The target was an HPt domain-containing protein, with the sequence: MARRDLSGAVEFSRLEDFTLNDALVIEEVLNLFQQQAQLWAPLLEASHEGWRDAAHTIKGAASGIGAMKLSELAHAAEHGDVEGAPTRLERLKTGLDEALMDVAAYLHELQLKSLKG

The starting binder was a nanobody (VHH), with the sequence: QVQLQESGGGLVQAGGSLRLSCTTSGFISSIQTLSWFRQAPGEEREFVGAILWKVPRSYYADSVKGRFTISRDNAKNTFYLQMNSLKTEDTAVYYCAAAKAVLLGDPSDDEFDYWGQGTQVTVSS

The two are predicted to dock like this:
Amino acid sequence: MARRDLSGAVEFSRLEDFTLNDALVIEEVLNLFQQQAQLWAPLLEASHEGWRDAAHTIKGAASGIGAMKLSELAHAAEHGDVEGAPTRLERLKTGLDEALMDVAAYLHELQLKSLKG
Amino acid sequence: QVQLQESGGGLVQAGGSLRLSCTTSGFISSIQTLSWFRQAPGEEREFVGAILWKVPRSYYADSVKGRFTISRDNAKNTFYLQMNSLKTEDTAVYYCAAAKAVLLGDPSDDEFDYWGQGTQVTVSS
């Protein structure tokens, strides 16, 4: 898979400020975000009874790492009706993928810095 | 599912100290963020501080930074709010809260999944 520049889906400066640029803490938080996404992404279908709870949890996790567009998409999915859920959940999946790509790129850059450092 | 219970509130003179406890039970393995909030009469509920379950980091609202400290015991079923140099404006009902998500910054109360019933702290001049 070709490397990509950061897309701007995540404002990492927010996480950096709160952790005082502690790379180990940043890495742990972002690893937890990736792990949580793996648990919730399969539930983002209207036919699964857990889609609303998954959207709620993604909303908080996204806000925590500075993925504000993703948080807004999760909020919209959580608070919409069942009839419109498939559309809102598809948008949420797309936003989650974009945030995960930025997270992976950022973690890769952290690894490169530790090798040089 | 997850139950939270606060204790340790009471009356204290300005400049004094109190330590609040929050005991957690139920399916606590799902919890990623533990937090304290407070609410004074006629005001909205206000974030005080939080600690992450898996990462040894705590953070605080500016109004309490340097005076309040959150900690947890080694059994990880109880966490604490140590309040020092108390002021009359710290008078409030204090709530513990827990979230299944990792929350950072200044999280709003609607991001938390579980709440205690609250404990009153009154700081007299």

The site lay across the target's helices. Leu15, Phe18, Val25, Val29, Leu32, Phe33 and Ile65 supplied nonpolar side chains, while Gly60, Ala61 and Gly64 left a stretch of helix open to close approach. Glu28, Gln36, Asp53, His56 and Thr57 made up the polar part. The starting nanobody met this surface with its CDR2 and CDR3 loops, numbered here sequentially along the chain. All structures and changes in binding were computed, not measured.

Trial 1 applied K54R+K100E to the starting design, where Lys54 lay against target Leu32 and Lys100 made a backbone hydrogen bond to target Gln36. This variant's predicted binding was weaker than that of the start. It could not be placed reliably on the target, so the contacts gave no explanation, and both swaps were dropped.

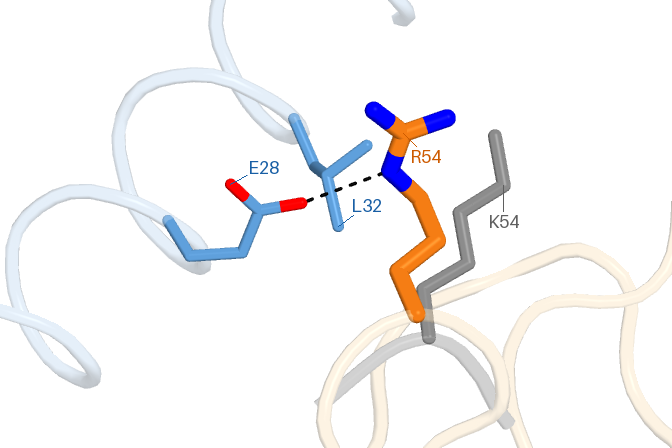
The K54R swap beside target Glu28 and Leu32, with the old side chain in gray, the new one in orange and target residues in blue. The close-ups each come from a single predicted structure, whose polar contacts are dashed; some don't hold up in repeat predictions, and the text doesn't count them.

Trial 2, R57M+V102H, replaced Arg57, which formed a salt bridge with target Asp22 and touched Val25, and Val102, which rested on target Leu32. The outcome was a predicted loss of binding. No dependable model of the complex emerged. Removing the salt bridge or bringing a polar imidazole to a nonpolar patch could have been responsible.

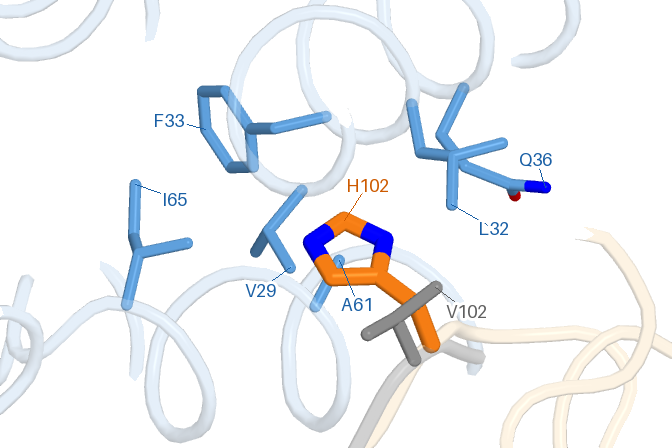
The V102H swap with target Val29, Leu32, Phe33, Gln36, Ala61 and Ile65.

In trial 3, K100G+V102I changed the lysine bonded through the backbone to target Gln36 and the valine on target Leu32. Modelled binding was impaired relative to the start. The bound arrangement was uncertain, although glycine may have loosened CDR3, and isoleucine kept valine's branching close to the backbone.

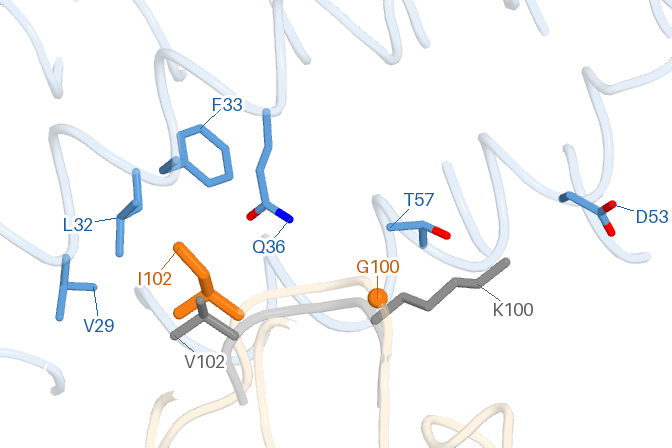
The V102I and K100G swaps with target Val29, Leu32, Phe33, Gln36, Asp53 and Thr57.

Trial 4 was A101T+G105M. Binder Ala101 sat against target Gly60 and Ala61, and binder Gly105 grazed target Arg14 and Phe18. With these swaps affinity was expected to decrease, and the start remained the best design so far. The new contacts could not be established, but threonine may have been too bulky so near the target helix.

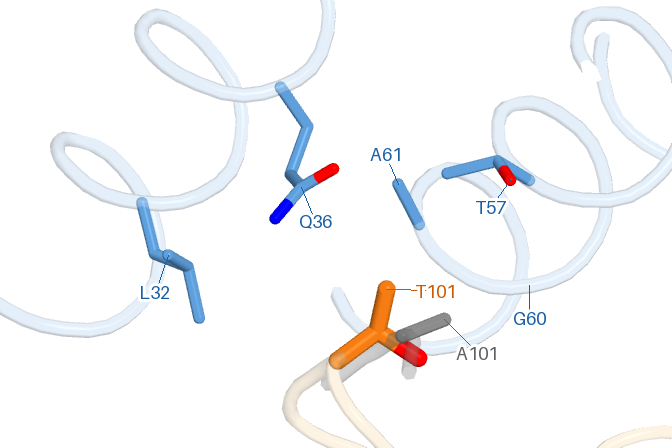
The A101T swap with target Leu32, Gln36, Thr57, Gly60 and Ala61.

Trial 5 combined P56S+R57L+V102M. In the binder, Pro56 had no consistent partner, Arg57 engaged target Asp22 and Val25, and Val102 met target Leu32. Swapped into the starting design, the three changes greatly boosted predicted binding, and all were carried forward.

Met102 now reached target Val29, Leu32, Phe33 and Ala61. Leu57 gave up the salt bridge and lay against target Phe18 and Val25, while Ser56 found no steady contact. Elsewhere, binder Lys54 eased away from target Leu32, Lys100 lost its bond to target Gln36, and Ala101 left target Ala61. The broader nonpolar contact probably outweighed these losses: methionine's flexible, unbranched chain can extend between helices where valine falls short, and an exposed salt bridge often contributes little because water competes for both charges. No swap was tested alone, so the credit belonged to the set.

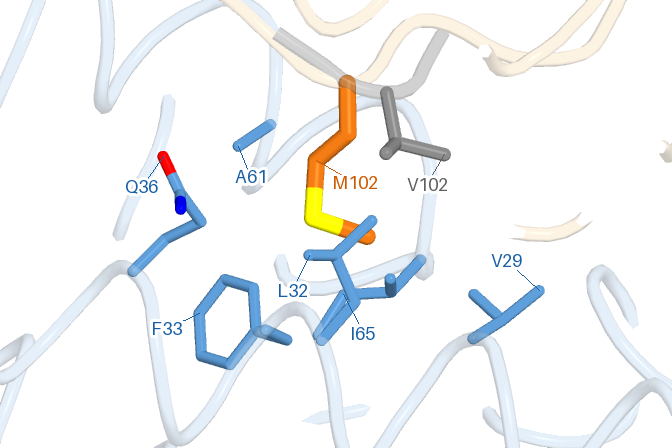
The V102M swap with target Val29, Leu32, Phe33, Gln36, Ala61 and Ile65.

Trial 6 introduced W53R+K54E into CDR2, where Trp53 had no lasting target contact and Lys54 now only brushed target Leu32. The variant's computed binding was stronger than that of the best design so far, and both swaps were kept. Glu54 settled against target Leu32, presumably through the methylene groups of its side chain, whereas Arg53 remained without a partner. That closer fit may have helped, but no new salt bridge appeared, and the contacts explained the gain only in part.

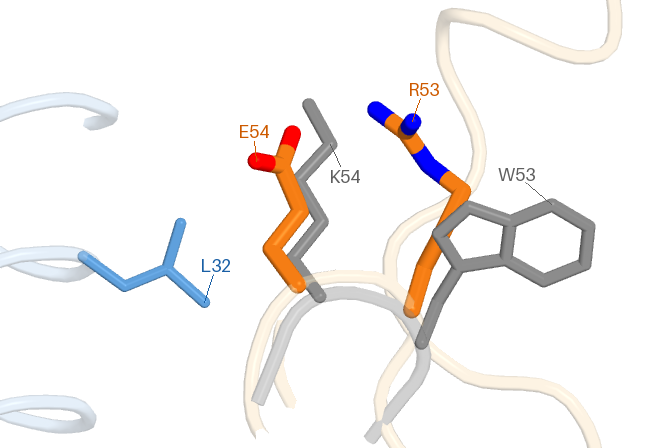
The K54E and W53R swaps with target Leu32.

Trial 7 tested S56N+K100S+L103F. Binder Ser56 lightly touched target Glu28, Lys100 skimmed target Gln36, Asp53 and Thr57, and Leu103 covered target Gly60. The outcome was a large predicted loss of binding, and the swaps were discarded. Asn56 and Ser100 made only glancing contacts, and Phe103 still covered target Gly60. A rigid ring may have fitted there less well than leucine, but such similar contacts did not account for so large a drop.

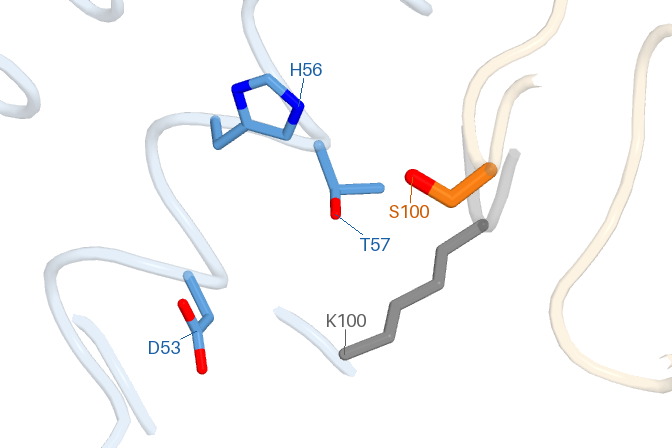
The K100S swap with target Asp53, His56 and Thr57.

Trial 8 altered CDR3 with A99S+M102F+L104I. Ala99 had no regular contact, Met102 lay among target Val29, Leu32, Phe33 and Ala61, and Leu104 spanned target Phe18 and Gly64. Predicted binding was severely impaired against the best design so far. Ser99 stayed unengaged, Phe102 kept methionine's partners and Ile104 added target Val29, but binder Gln32 in CDR1 lost its contact with target Gln36. The stiffer side chains may have shifted the nanobody's seating; touching the same residues need not mean fitting them equally well.

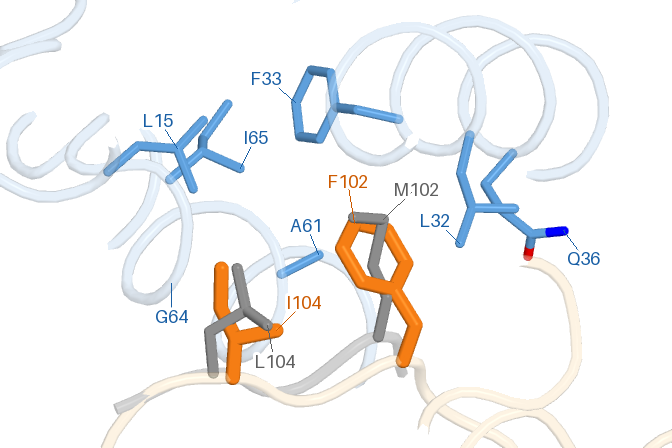
The M102F and L104I swaps with target Leu15, Leu32, Phe33, Gln36, Ala61, Gly64 and Ile65.

In trial 9, S56T+Y59N replaced the serine near target Glu28 and a tyrosine that leaned on target Phe18. Affinity was predicted to fall, and neither swap was retained. Thr56 grazed target Val25 and Glu28, and Asn59 still reached target Phe18. A small polar amide was probably a poorer partner for that ring than tyrosine had been, although threonine could have shared the cost.

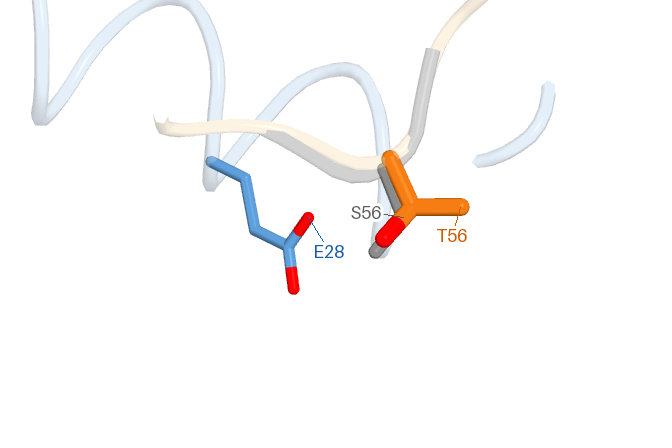
The S56T swap with target Glu28.

Trial 10, S56D+L104S, changed the same serine and the leucine lying on target Phe18 and Gly64. Placed in the best design so far, the pair sharply weakened modelled binding. No trustworthy bound structure was obtained. Serine plausibly left a nonpolar patch uncovered, and aspartate may have been repelled by target Glu28.

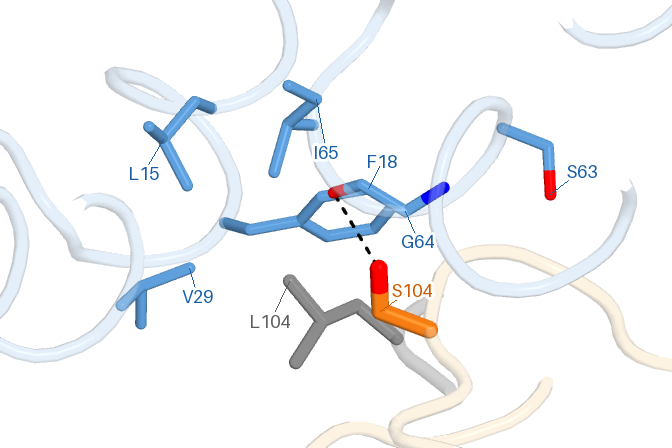
The L104S swap with target Leu15, Phe18, Val29, Ser63, Gly64 and Ile65.

Trial 11 made E54Y+Y59F+L104V. Binder Glu54 had rested on target Leu32, Tyr59 on target Phe18, and Leu104 on target Phe18 and Gly64. This variant's predicted binding was far weaker than that of the best design so far. Neither Tyr54 nor Phe59 held a steady contact, though Val104 kept leucine's partners, and binder Leu57 moved from target Phe18 to Thr19. The pattern suggested that CDR2 had slipped, despite the more hydrophobic residues placed in it.

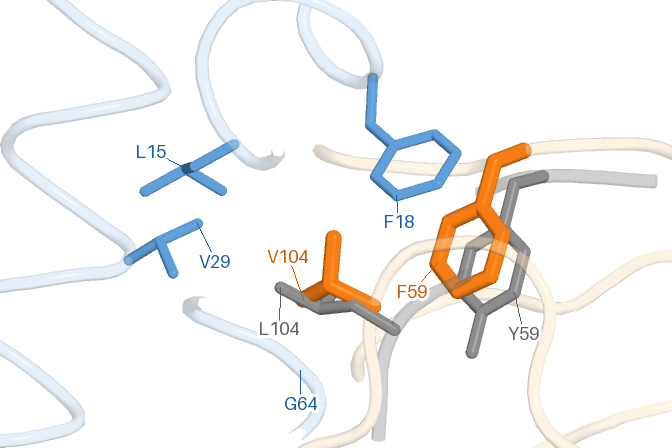
The L104V and Y59F swaps with target Leu15, Phe18, Val29 and Gly64.

Trial 12 was L57F+L103Y+D113G. Binder Leu57 touched target Phe18 and Val25, Leu103 covered target Gly60, and Asp113 was hydrogen-bonded to target His56. The computed outcome was a large loss of binding, and the swaps were set aside. Both aromatic residues kept the old contacts, with Phe57 adding target Thr19. However, Gly113 made no bond, and binder Ala101 came away from target Gly60. Loss of a polar anchor, together with the added bulk, may have lifted part of CDR3 from the helix.

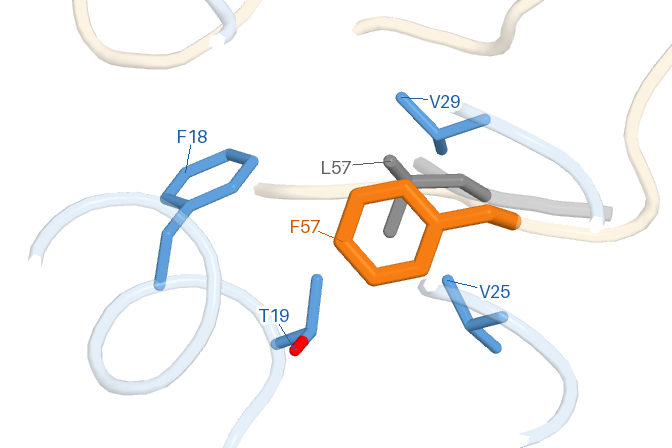
The L57F swap with target Phe18, Thr19, Val25 and Val29.

In trial 13, L103P+G105L replaced the leucine over target Gly60 and the glycine just within reach of target Phe18. Predicted binding was greatly impaired relative to the best design so far. Leu105 spread over target Arg14, Phe18, Gly64 and Ile65, Leu104 gained target Val29, and Lys100 recovered its backbone bond to target Gln36. Yet Pro103 scarcely met target Gly60, and binder Gln32 and Glu54 lost target Gln36 and Leu32, respectively. Adding proline and removing glycine both restrict a backbone, so the new contacts may have come at the price of a strained loop.

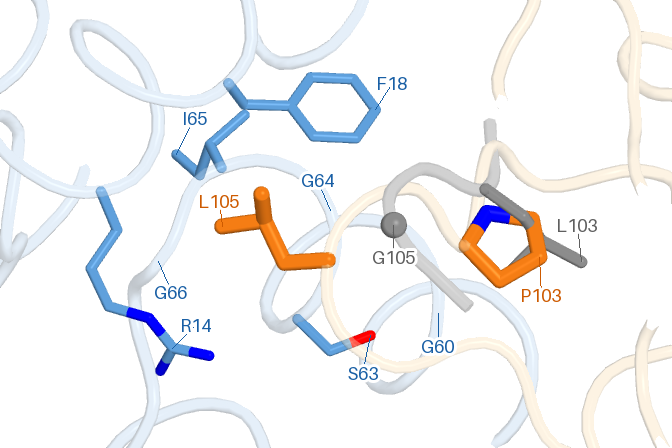
The G105L and L103P swaps with target Arg14, Phe18, Gly60, Ser63, Gly64, Ile65 and Gly66.

Trial 14 combined S56N+M102I+G105P. Binder Ser56 and Gly105 brushed target Glu28 and Phe18, respectively, while Met102 contacted target Val29, Leu32, Phe33 and Ala61. Affinity was expected to drop steeply, and the best design so far stood. Asn56 remained peripheral and Pro105 pressed on target Phe18, but Ile102 retained only target Leu32, which binder Val55 no longer held. Like the original valine, isoleucine apparently lacked methionine's reach, though proline may also have distorted the loop.

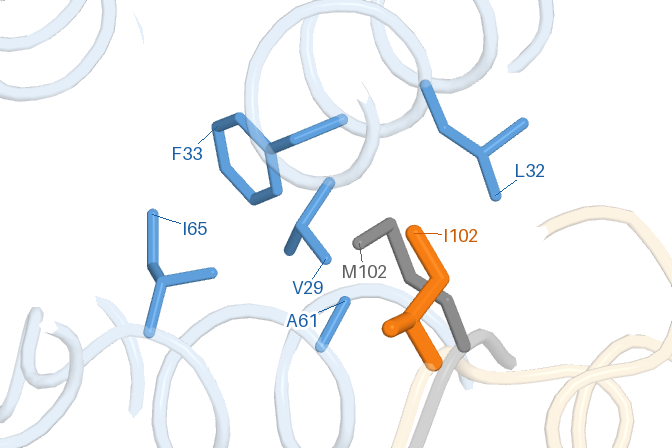
The M102I swap with target Val29, Leu32, Phe33, Ala61 and Ile65.

Trial 15, S56I+L103Q+D113Q, changed the serine beside target Glu28, the leucine on target Gly60 and the aspartate bonded to target His56. Swapped into the best design so far, these strongly reduced predicted binding. Ile56 and Gln103 made only faint contacts, and Gln113 had no stable partner. Binder Asp110 picked up a backbone hydrogen bond to target His56, but Val55, Ala101 and Met102 parted from target Leu32, Gly60 and Ala61, respectively. The substitute bond seemingly could not offset looser packing in both loops.

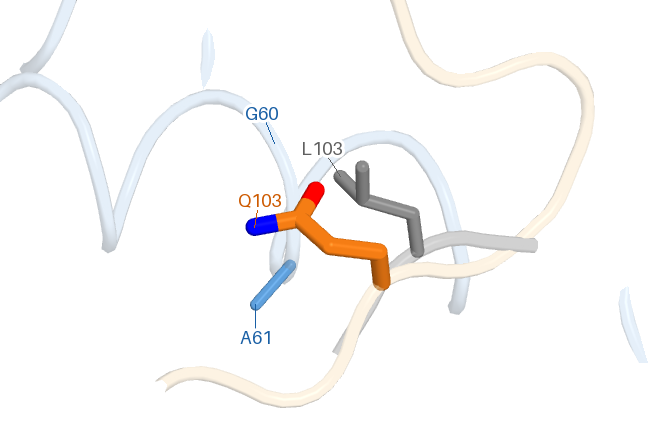
The L103Q swap with target Gly60 and Ala61.

The best design overall came from trial 6 and carried W53R+K54E+P56S+R57L+V102M. It was predicted to bind far more strongly than the start, with a confidently modelled interface.

Its sequence was: QVQLQESGGGLVQAGGSLRLSCTTSGFISSIQTLSWFRQAPGEEREFVGAILREVSLSYYADSVKGRFTISRDNAKNTFYLQMNSLKTEDTAVYYCAAAKAMLLGDPSDDEFDYWGQGTQVTVSS

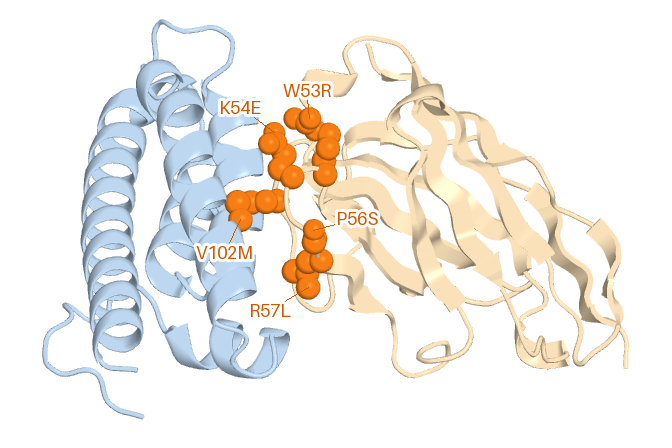
The whole final complex, with the target in pale blue, the binder in pale orange and side chains that differ from the start as orange spheres.

The predictions favored a largely nonpolar binding surface whose shape mattered more than its bulk, although every swap was judged in combination with others. In CDR3, this meant flexible methionine at 102 for target Val29, Leu32, Phe33 and Ala61, small alanine at 101 against target Thr57 and Gly60, and leucines at 103 and 104 over target Gly60, Gly64 and Phe18. In CDR2, it meant Leu57 and aromatic Tyr59 around target Phe18, with Glu54 and Val55 against target Leu32. Two polar residues completed the interface, Gln32 on target Gln36 and Asp113 bonded to target His56.

The predictions disfavored designs with rings or β-branched residues at binder position 102, aromatic, polar or proline replacements at 103, shorter or β-branched residues at 104, and larger residues in place of Gly105. Designs that replaced Ser56, Tyr59 or Asp113 also fared worse, and added contacts brought no predicted benefit when established ones were lost.